Minibinder design against an ImmA/IrrE family metallo-endopeptidase

The site on this ImmA/IrrE family metallo-endopeptidase from Bacillota posed a problem of mixed chemistry. Its helices set greasy and aromatic side chains among charged ones, while neighboring loops offered backbone groups for hydrogen bonding. An 85-residue minibinder had to cover the nonpolar surface without leaving polar groups stranded. All structures and binding effects described here were computed, and none was measured.

Target sequence: MINLIDYLWGYAERHGIRCIWFDGSPDEEPYSRLAKYNSKEILVNINWKHANLLPFKVGHITGHLEHNDNHLNEELLKFDRDKIEKNADLYAAGLISGYALKNGFNFTTYRELYFKFGIPLYLLNC

Starting binder: MKKFGLFFEFLEKVAEFLSKDESLKPEKREEARKILKKFREARKKAKRNGENVESDLIQLFNELARFMSAIDIPFELVVFFLNSL

Co-folded model of the target and the binder:
């Protein structure tokens, strides 16, 4: 069984997004950048303090890159920022749900979703 | 109206989408509609005296996932489609 971060990493790479580990401080979040010739990259902090959320963060950033959110001007982003972030969150949660489906998991609690699959609690609670 | 966490609000929309998807056989659309109805019942339960619906929502997630596996639609594609709207 492939683990969750490898699943999301592979998904991003199949969609033309290169994922690269970096060795940052615990507070440094994963982030995206456009490299030479507009190639899309996700920089993933191996030491990030929220390790259980690494797969979710990769999926979230993949969602932004798939929707080309990084090309929106600042005025457009202010107008739709909340929707854009919500859509990226749901993109990640959907991919993680697909992983769970493919591996036959059956959940019983919100805590399992958070700790085992990295779905942030703010998406589960109102 | 009582709101669920965003993840479950989204799952309800997935069920609603599938219940109206004419590419599915009518009996499969009805299965999706039954799941959608259960989301609505969970919402009524949550509204009533603040009852905890955590287990109801988890069971609905599991049920929707099993349903989607049975109709051979990748969950990732539904997510992508709904996020394009």
């Amino acid at each position: 069984m492939i683990n969750l971060i490898d699943y999301l990493w592979g998904y991003a790479e199949r969609h033309g997004i290169r994922c690269i580990w970096f060795d940052g401080s615990p507070d440094e979040e994963p982030y995206s950048r456009l490299a030479k010739y507009n190639s899309k990259e996700i920089l993933v902090n191996i030491n990030w303090k929220h390790a259980n959320l690494l797969p979710f963060k990769v999926g979230h950033i993949t969602g932004h890159l798939e929707h080309n959110d990084n090309h929106l001007n600042e005025e457009l982003l202010k107008f739709d920022r909340d929707k854009i972030e919500k859509n990226a969150d749901l993109y990640a949660a959907g991919l993680i749900s697909g992983y769970a489906l493919k591996n036959g998991f059956n959940f019983t609690t919100y805590r399992e979703l958070y700790f085992k699959f990295g779905i942030p609690l703010y998406l589960l609670n109102c | 109206m009582k709101k669920f966490g965003l993840f479950f609000e989204f799952l309800e929309k997935v069920a609603e989408f599938l219940s109206k998807d004419e590419s599915l056989k009518p009996e499969k659309r009805e299965e999706a509609r039954k799941i959608l109805k259960k989301f609505r019942e969970a919402r009524k339960k949550a509204k009533r005296n603040g009852e905890n619906v955590e287990s109801d929502l988890i069971q609905l997630f599991n049920e929707l996932a099993r349903f989607m596996s049975a109709i051979d639609i990748p969950f990732e594609l539904v997510v992508f489609f709904l996020n394009s709207l």

Initially, binder helix 1 lay against the target's Leu90, Leu123 and Leu124. Helix 3 covered the target loop around Phe107 and the adjoining Tyr110, and helix 4 ran along the target helix bearing Asn87, Tyr91 and Gly94. Each variant was made by mutating the running best and then compared with it.

Grafting p.Phe61Leu onto the starting design greatly improved its predicted grip on the target. In helix 3, Phe61 had touched the target's Ser97 and Phe107, whereas leucine met only Phe107. Binder Asn83 also lost a hydrogen bond to the backbone of target Asn87. Fewer contacts do not explain a gain, but the smaller, still hydrophobic side chain may have let the helix seat more comfortably. This variant became the running best.

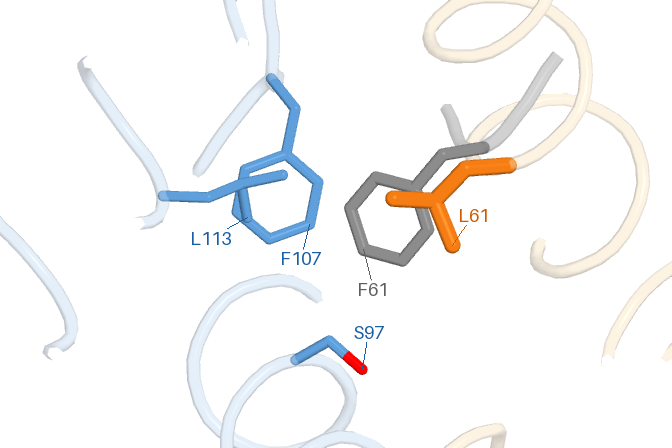
Close-up of p.Phe61Leu with Ser97, Phe107 and Leu113, showing the old side chain in gray, the new one in orange and target residues in blue. These views use one predicted model apiece and draw its polar contacts as dashes; only those that persist from model to model count as bonds in the text.

Given p.Val78Asp, the variant was expected to bind far less well than the running best, and was dropped. Val78 in helix 4 had only grazed target Gly94, yet the variant could not be reliably placed on the target. A carboxylate is costly to bury, so it may have disturbed nonpolar packing at the interface or within the binder.

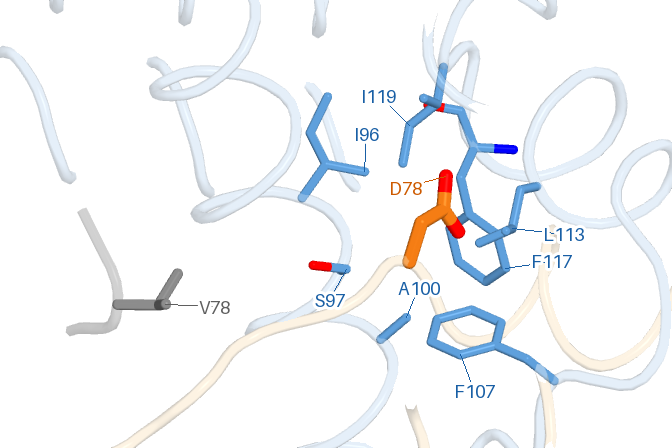
p.Val78Asp laid onto the earlier pose, near target Ile96, Ser97, Phe107 and Leu113.

The bottom line on p.Gly5Met/p.Asn62Leu/p.Asn83Ser was much poorer predicted binding, with no dependable model of the complex. Binder Asn62 had hydrogen-bonded to target Asn106 and the Phe107 backbone, which a leucine side chain cannot do. Asn83 had bonded to target His67, and loop residue Gly5 had skimmed the target's C-terminus. Any of the three could have contributed, and none was kept.

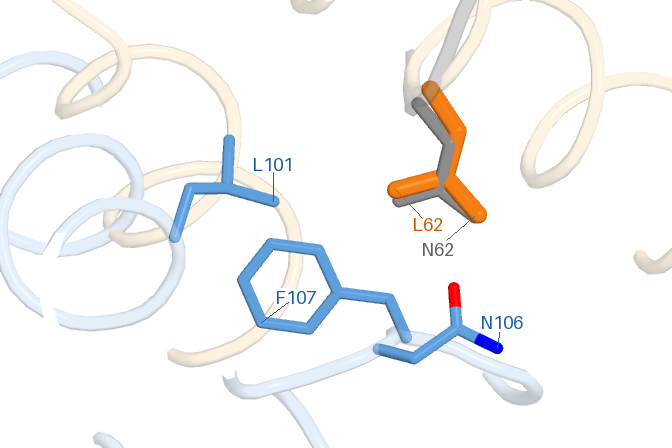
p.Asn62Leu laid onto the earlier pose, with target Leu101, Asn106 and Phe107.

The mutations p.Glu54Lys/p.Ile58Phe/p.Val79Leu likely made the binder far looser than the running best, and were discarded. Glu54 had accepted a hydrogen bond from the backbone of target Tyr110, Ile58 had nestled against target residues 107 to 110, and Val79 had met target Tyr91, Gly94 and Leu95. The new arrangement was uncertain, but a charge reversal and two larger side chains plausibly spoiled a close fit.

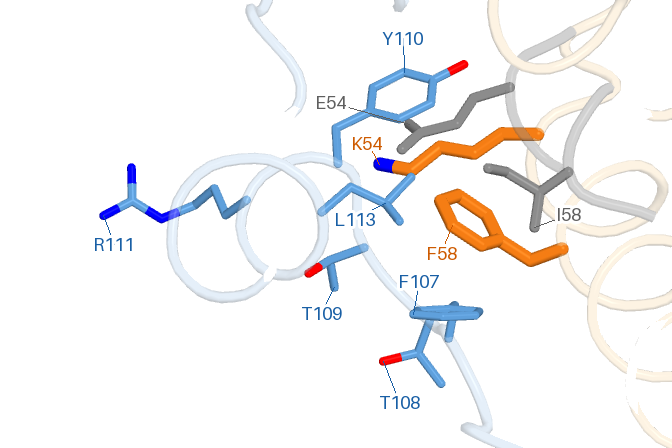
p.Ile58Phe and p.Glu54Lys beside target Phe107, Thr108, Thr109 and Tyr110.

Grafting p.Leu6Val/p.Phe7Met/p.Phe8Val onto the running best sharply loosened its modelled grip, so it was rejected. Binder residues 6 and 7 had formed backbone hydrogen bonds with target Leu123, while Phe8 had covered target Tyr110 and Leu124. No trustworthy pose emerged. Losing both rings and adding two valines, which favor helices less, may have unsettled the start of helix 1.

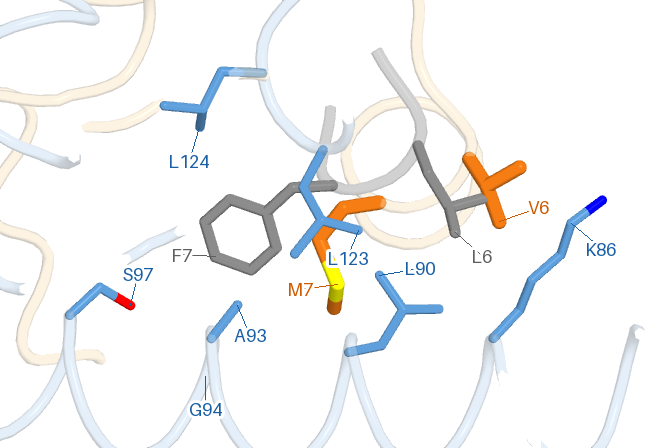
p.Phe7Met and p.Leu6Val laid onto the earlier pose, with target Lys86, Leu90, Leu123 and Leu124.

Given p.Ile58Val/p.Leu61Pro/p.Glu76Gln, the variant was predicted to fall far short of the running best in binding, and was set aside. Its position on the target was unresolved. Proline within helix 3 probably disrupted the segment facing target Phe107, though valine also shortened a well-packed side chain and glutamine removed the salt bridge to target Lys102.

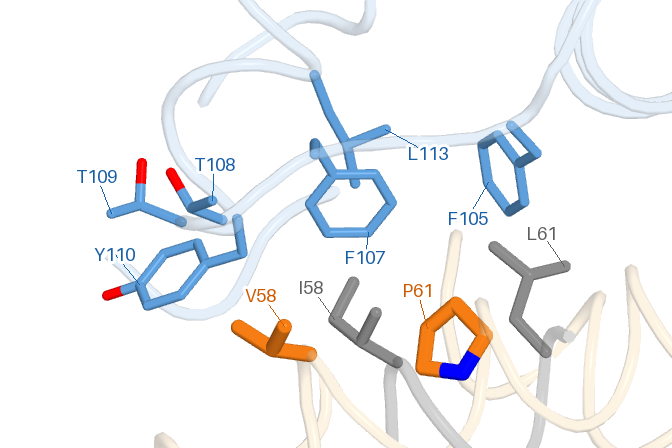
p.Ile58Val and p.Leu61Pro with target Phe107, Thr108, Tyr110 and Leu113.

For p.Lys3Pro/p.Phe8Val/p.Asn62Asp, the bottom line was much poorer computed binding, and the running best stood. No credible complex was obtained. Lys3 had merely brushed target Cys126, so the likelier losses were Phe8's ring against target Tyr110 and Leu124, and Asn62's amide at the target loop. Aspartate has a similar shape, but is charged and cannot donate a side-chain hydrogen bond.

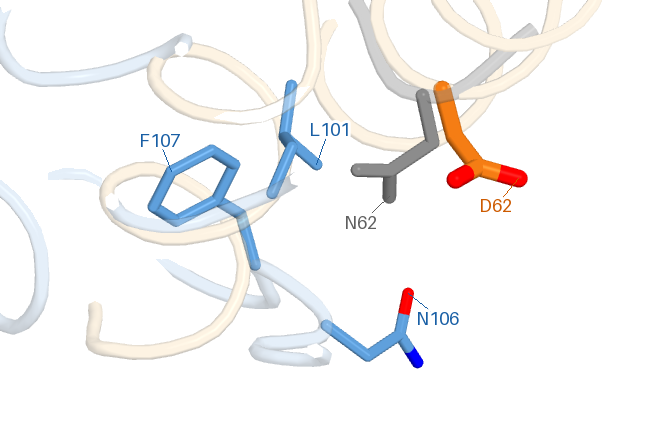
p.Asn62Asp laid onto the earlier pose, with target Leu101, Asn106 and Phe107.

The combination p.Ser69Phe/p.Phe75Leu/p.Asn83Gln likely made the binder tighter, and became the running best. In helix 3, Ser69 had lacked a steady partner, whereas phenylalanine reached target Lys102. In helix 4, position 75 traded the target's Ser97, Gly98 and Leu101 for Gly94. Binder Gln83 gave up the bond to target His67, but touched target Asn87 and made a backbone hydrogen bond to target Lys83. Redistributing bulk may have helped, although no one mutation could be credited.

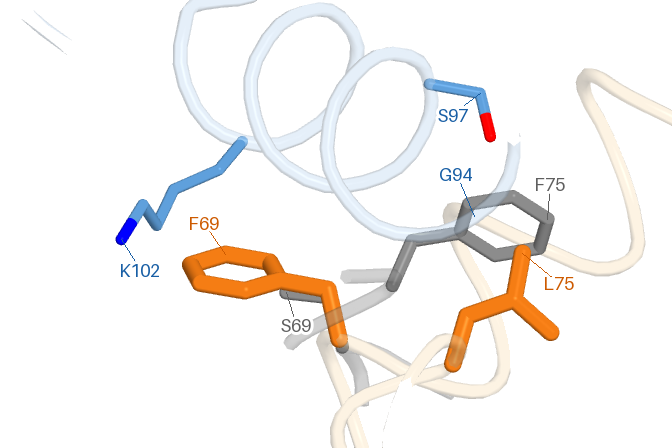
p.Phe75Leu and p.Ser69Phe with target Gly94, Ser97 and Lys102, the old binder laid onto the new pose.

Grafting p.Lys3Gly/p.Phe4Tyr/p.Ile58Leu onto the running best greatly weakened its predicted hold, and the variant was dropped. Gly3 gained backbone hydrogen bonds to target Tyr110 and Asn125, Tyr4 stayed peripheral, and Leu58 kept isoleucine's partners. However, helix 3 lost contacts from Leu61 to target Leu113, Asn62 to target Phe107, and Arg66 to the backbone of target Phe105. Leucine's different branching may have shifted the helix, but it was not tested alone.

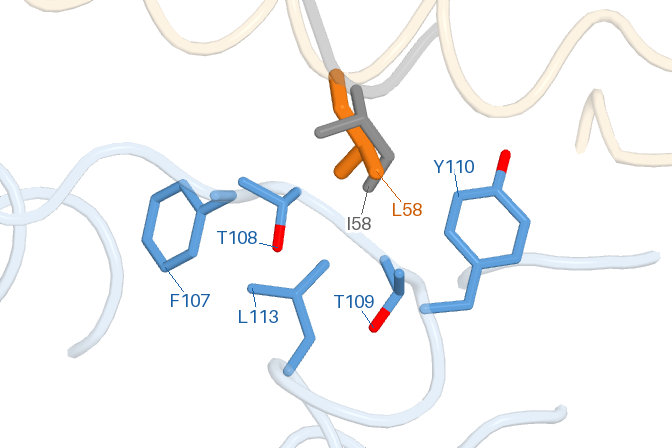
p.Ile58Leu against target Phe107, Thr108, Thr109, Tyr110 and Leu113.

Given p.Glu76Pro, the variant was expected to bind less well than the running best, and was not retained. Proline kept glutamate's contacts with target Tyr91 and Leu95 and added Gly94, so the contacts did not explain the decline. Its rigid backbone may have suited this part of helix 4 poorly.

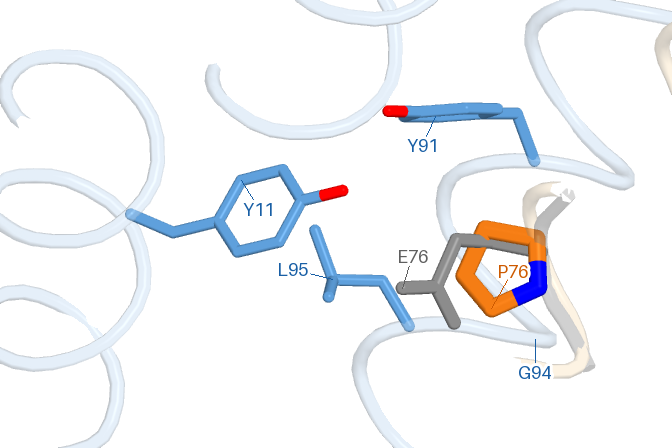
p.Glu76Pro with target Tyr11, Tyr91, Gly94 and Leu95.

The verdict on p.Glu76Lys/p.Val79Asn/p.Ser84Asp was much poorer modelled binding, leaving the running best in place. Lys76 let go of target Tyr91 and Leu95, and Asn79 exchanged packing against target Asn87 and Leu90 for a hydrogen bond to target His67. Asp84 found no steady partner, while binder Phe80 lost target His67 and Tyr91. The new polar bond apparently could not repay the lost packing along helix 4.

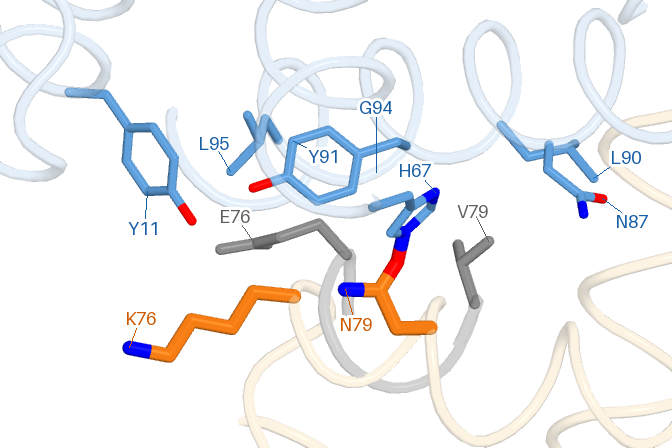
p.Val79Asn and p.Glu76Lys with target His67, Asn87, Leu90, Tyr91 and Leu95.

The mutation p.Leu6Ala likely left the binder neither tighter nor looser, and was not adopted. Alanine surrendered side-chain contacts with target Lys86, Leu90 and Leu123, but preserved the backbone hydrogen bond to Leu123. This suggested that the main chain mattered more here than the leucine side chain.

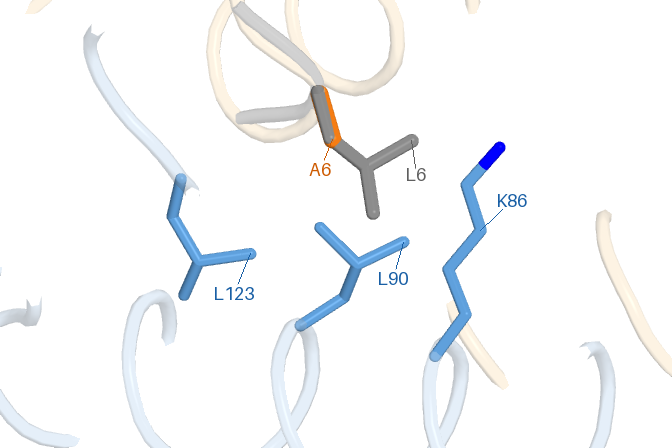
p.Leu6Ala with target Lys86, Leu90 and Leu123.

Grafting p.Phe7Leu onto the running best left its predicted grip about the same, so Phe7 stayed. Leucine lost target Ala93 but retained both packing and backbone bonding with target Leu123, while other contacts shifted in both directions. An aromatic ring therefore seemed dispensable at this position.

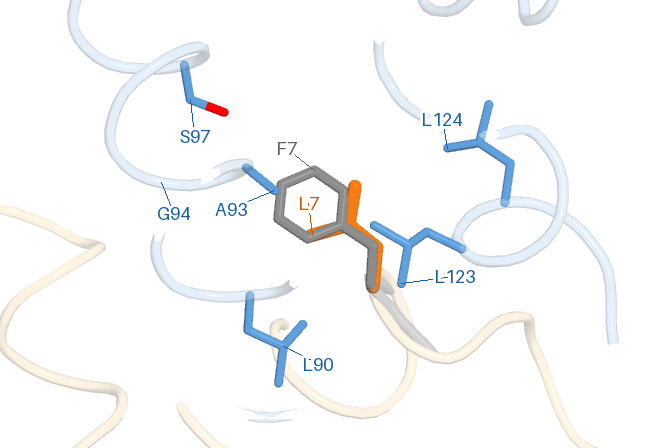
p.Phe7Leu with target Leu90, Ala93, Leu123 and Leu124.

Given p.Asn62Ile/p.Glu76Pro/p.Gln83Ala, the variant was expected to trail the running best in binding by a wide margin, and was discarded. It could not be placed with any certainty. Pro76 had been unfavorable alone, and alanine removed the reach toward target Asn87. Isoleucine also lacked the amide with which Asn62 had bonded to the backbone of target Phe107, a plausible further cost.

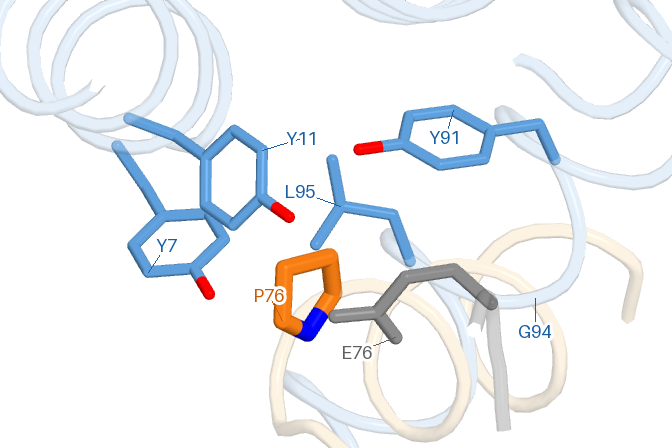
p.Glu76Pro laid onto the earlier pose, with target Tyr7, Tyr11, Tyr91 and Leu95.

The bottom line on p.Gln83Ser was essentially unchanged predicted binding, and glutamine was kept. Serine made only glancing contact with target Lys83 and Asn87, where glutamine had hydrogen-bonded and packed. That tolerance hinted that the earlier gain involving Gln83 owed more to positions 69 and 75.

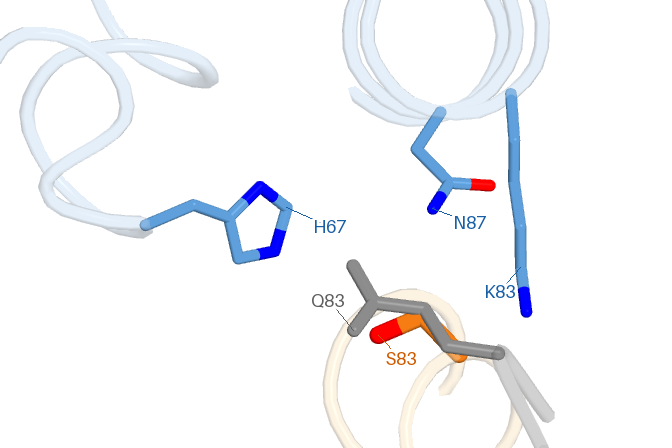
p.Gln83Ser with target His67, Lys83 and Asn87.

The mutation p.Glu76Asp likely made the binder looser, and was rejected. Aspartate still touched target Tyr91 and Leu95 and even gained a hydrogen bond to target Tyr11. The shorter side chain may have held its charge too near nonpolar surface, and aspartate also tends to stabilize helices less than glutamate.

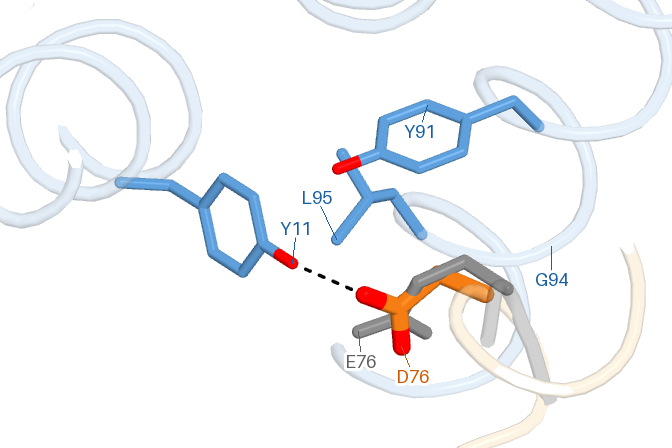
p.Glu76Asp with target Tyr11, Tyr91, Gly94 and Leu95.

Grafting p.Ala65Leu/p.Glu76Val/p.Val78Leu onto the running best improved its computed grip, and all three were carried forward. In helix 3, Ala65 had touched only target Leu101, while leucine also reached Ser97 and Phe107. Val76 met target Tyr91 and Leu95 without a charge, and Leu78, like its predecessor, had no steady target contact. Binder Phe69 moved from target Lys102 to Leu101. Fuller hydrophobic coverage was a plausible cause, though the contributions could not be separated.

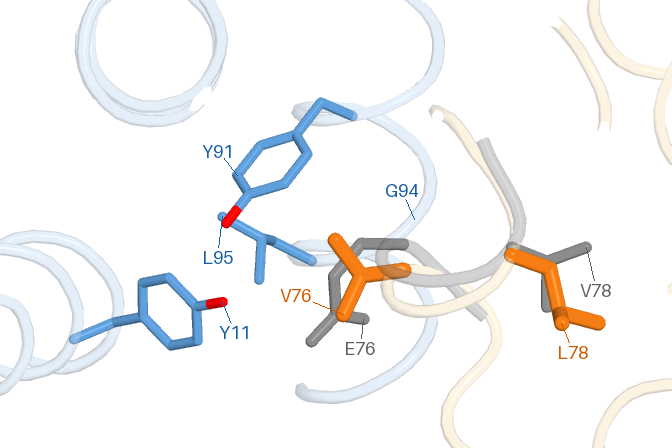
p.Glu76Val and p.Val78Leu with target Tyr11, Tyr91, Gly94 and Leu95.

Given p.Lys3Leu/p.Phe4Leu/p.Phe7Ile, the variant was predicted to bind far more weakly than the running best, and was dropped. No reliable binding arrangement was found. Loop residues 3 and 4 had only skirted target Cys126, whereas Phe7 had met target Ala93 and Leu123. Since leucine had been tolerated at position 7, isoleucine's branching near the backbone may have hindered bonding to Leu123, but the loop mutations could also have been responsible.

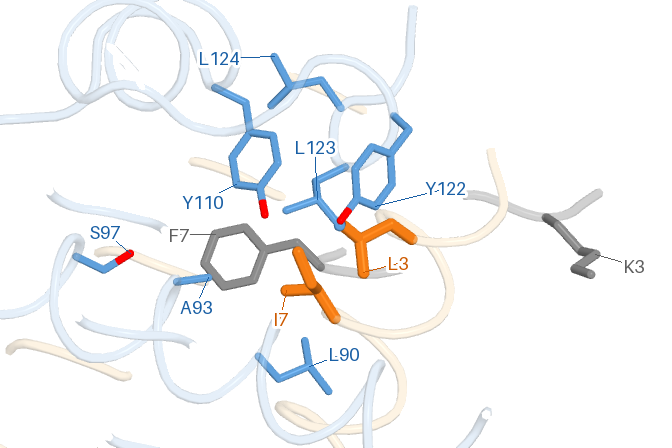
p.Phe7Ile and p.Lys3Leu with target Ala93, Tyr110, Leu123 and Leu124.

The best design overall carried p.Phe61Leu/p.Ala65Leu/p.Ser69Phe/p.Phe75Leu/p.Glu76Val/p.Val78Leu/p.Asn83Gln. It was predicted to bind far better than the start, with a confidently modelled interface.

Final binder: MKKFGLFFEFLEKVAEFLSKDESLKPEKREEARKILKKFREARKKAKRNGENVESDLIQLLNELLRFMFAIDIPLVLLVFFLQSL

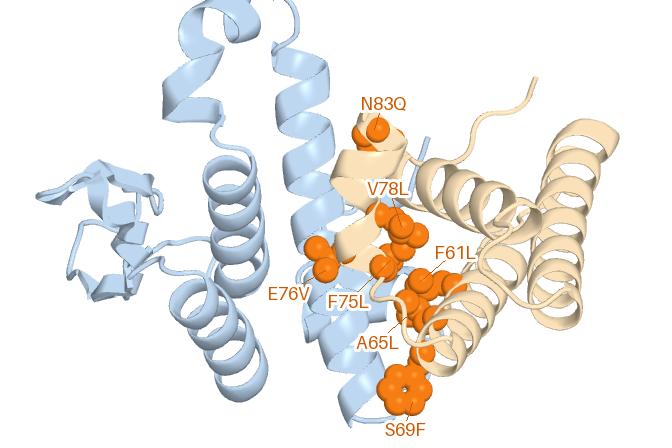
The whole final complex, with the target in pale blue, the binder in pale orange and side chains differing from the start as orange spheres.

The predictions favored fitted hydrophobic side chains on helix 3: Ile58, Leu61, Leu65 and Phe69 across the target's Leu101, Phe107, Tyr110 and Leu113. Leucine in place of phenylalanine at 61 was the clearest single gain. Asn62 supplied an amide to the target's Asn106 and Phe107 backbone. Every variant altering 58 or 62 fared much worse, although always with other mutations present.

On helix 4, the predictions favored nonpolar Leu75, Val76, Val79 and Phe80 along the target face around Tyr91, with a nonpolar residue at 78 and either glutamine or serine at 83. Helix 1 contributed backbone bonds from positions 6 and 7 to target Leu123, plus Phe8 against target Tyr110 and Leu124. Alanine at 6 and leucine at 7 were each tolerated. The clearest things to avoid were aspartate at 78 and aspartate or proline at 76. Proline within helix 3, a polar residue at 79 and loss of Phe8 were also suspect, and extra hydrogen bonds alone did not ensure better predicted binding.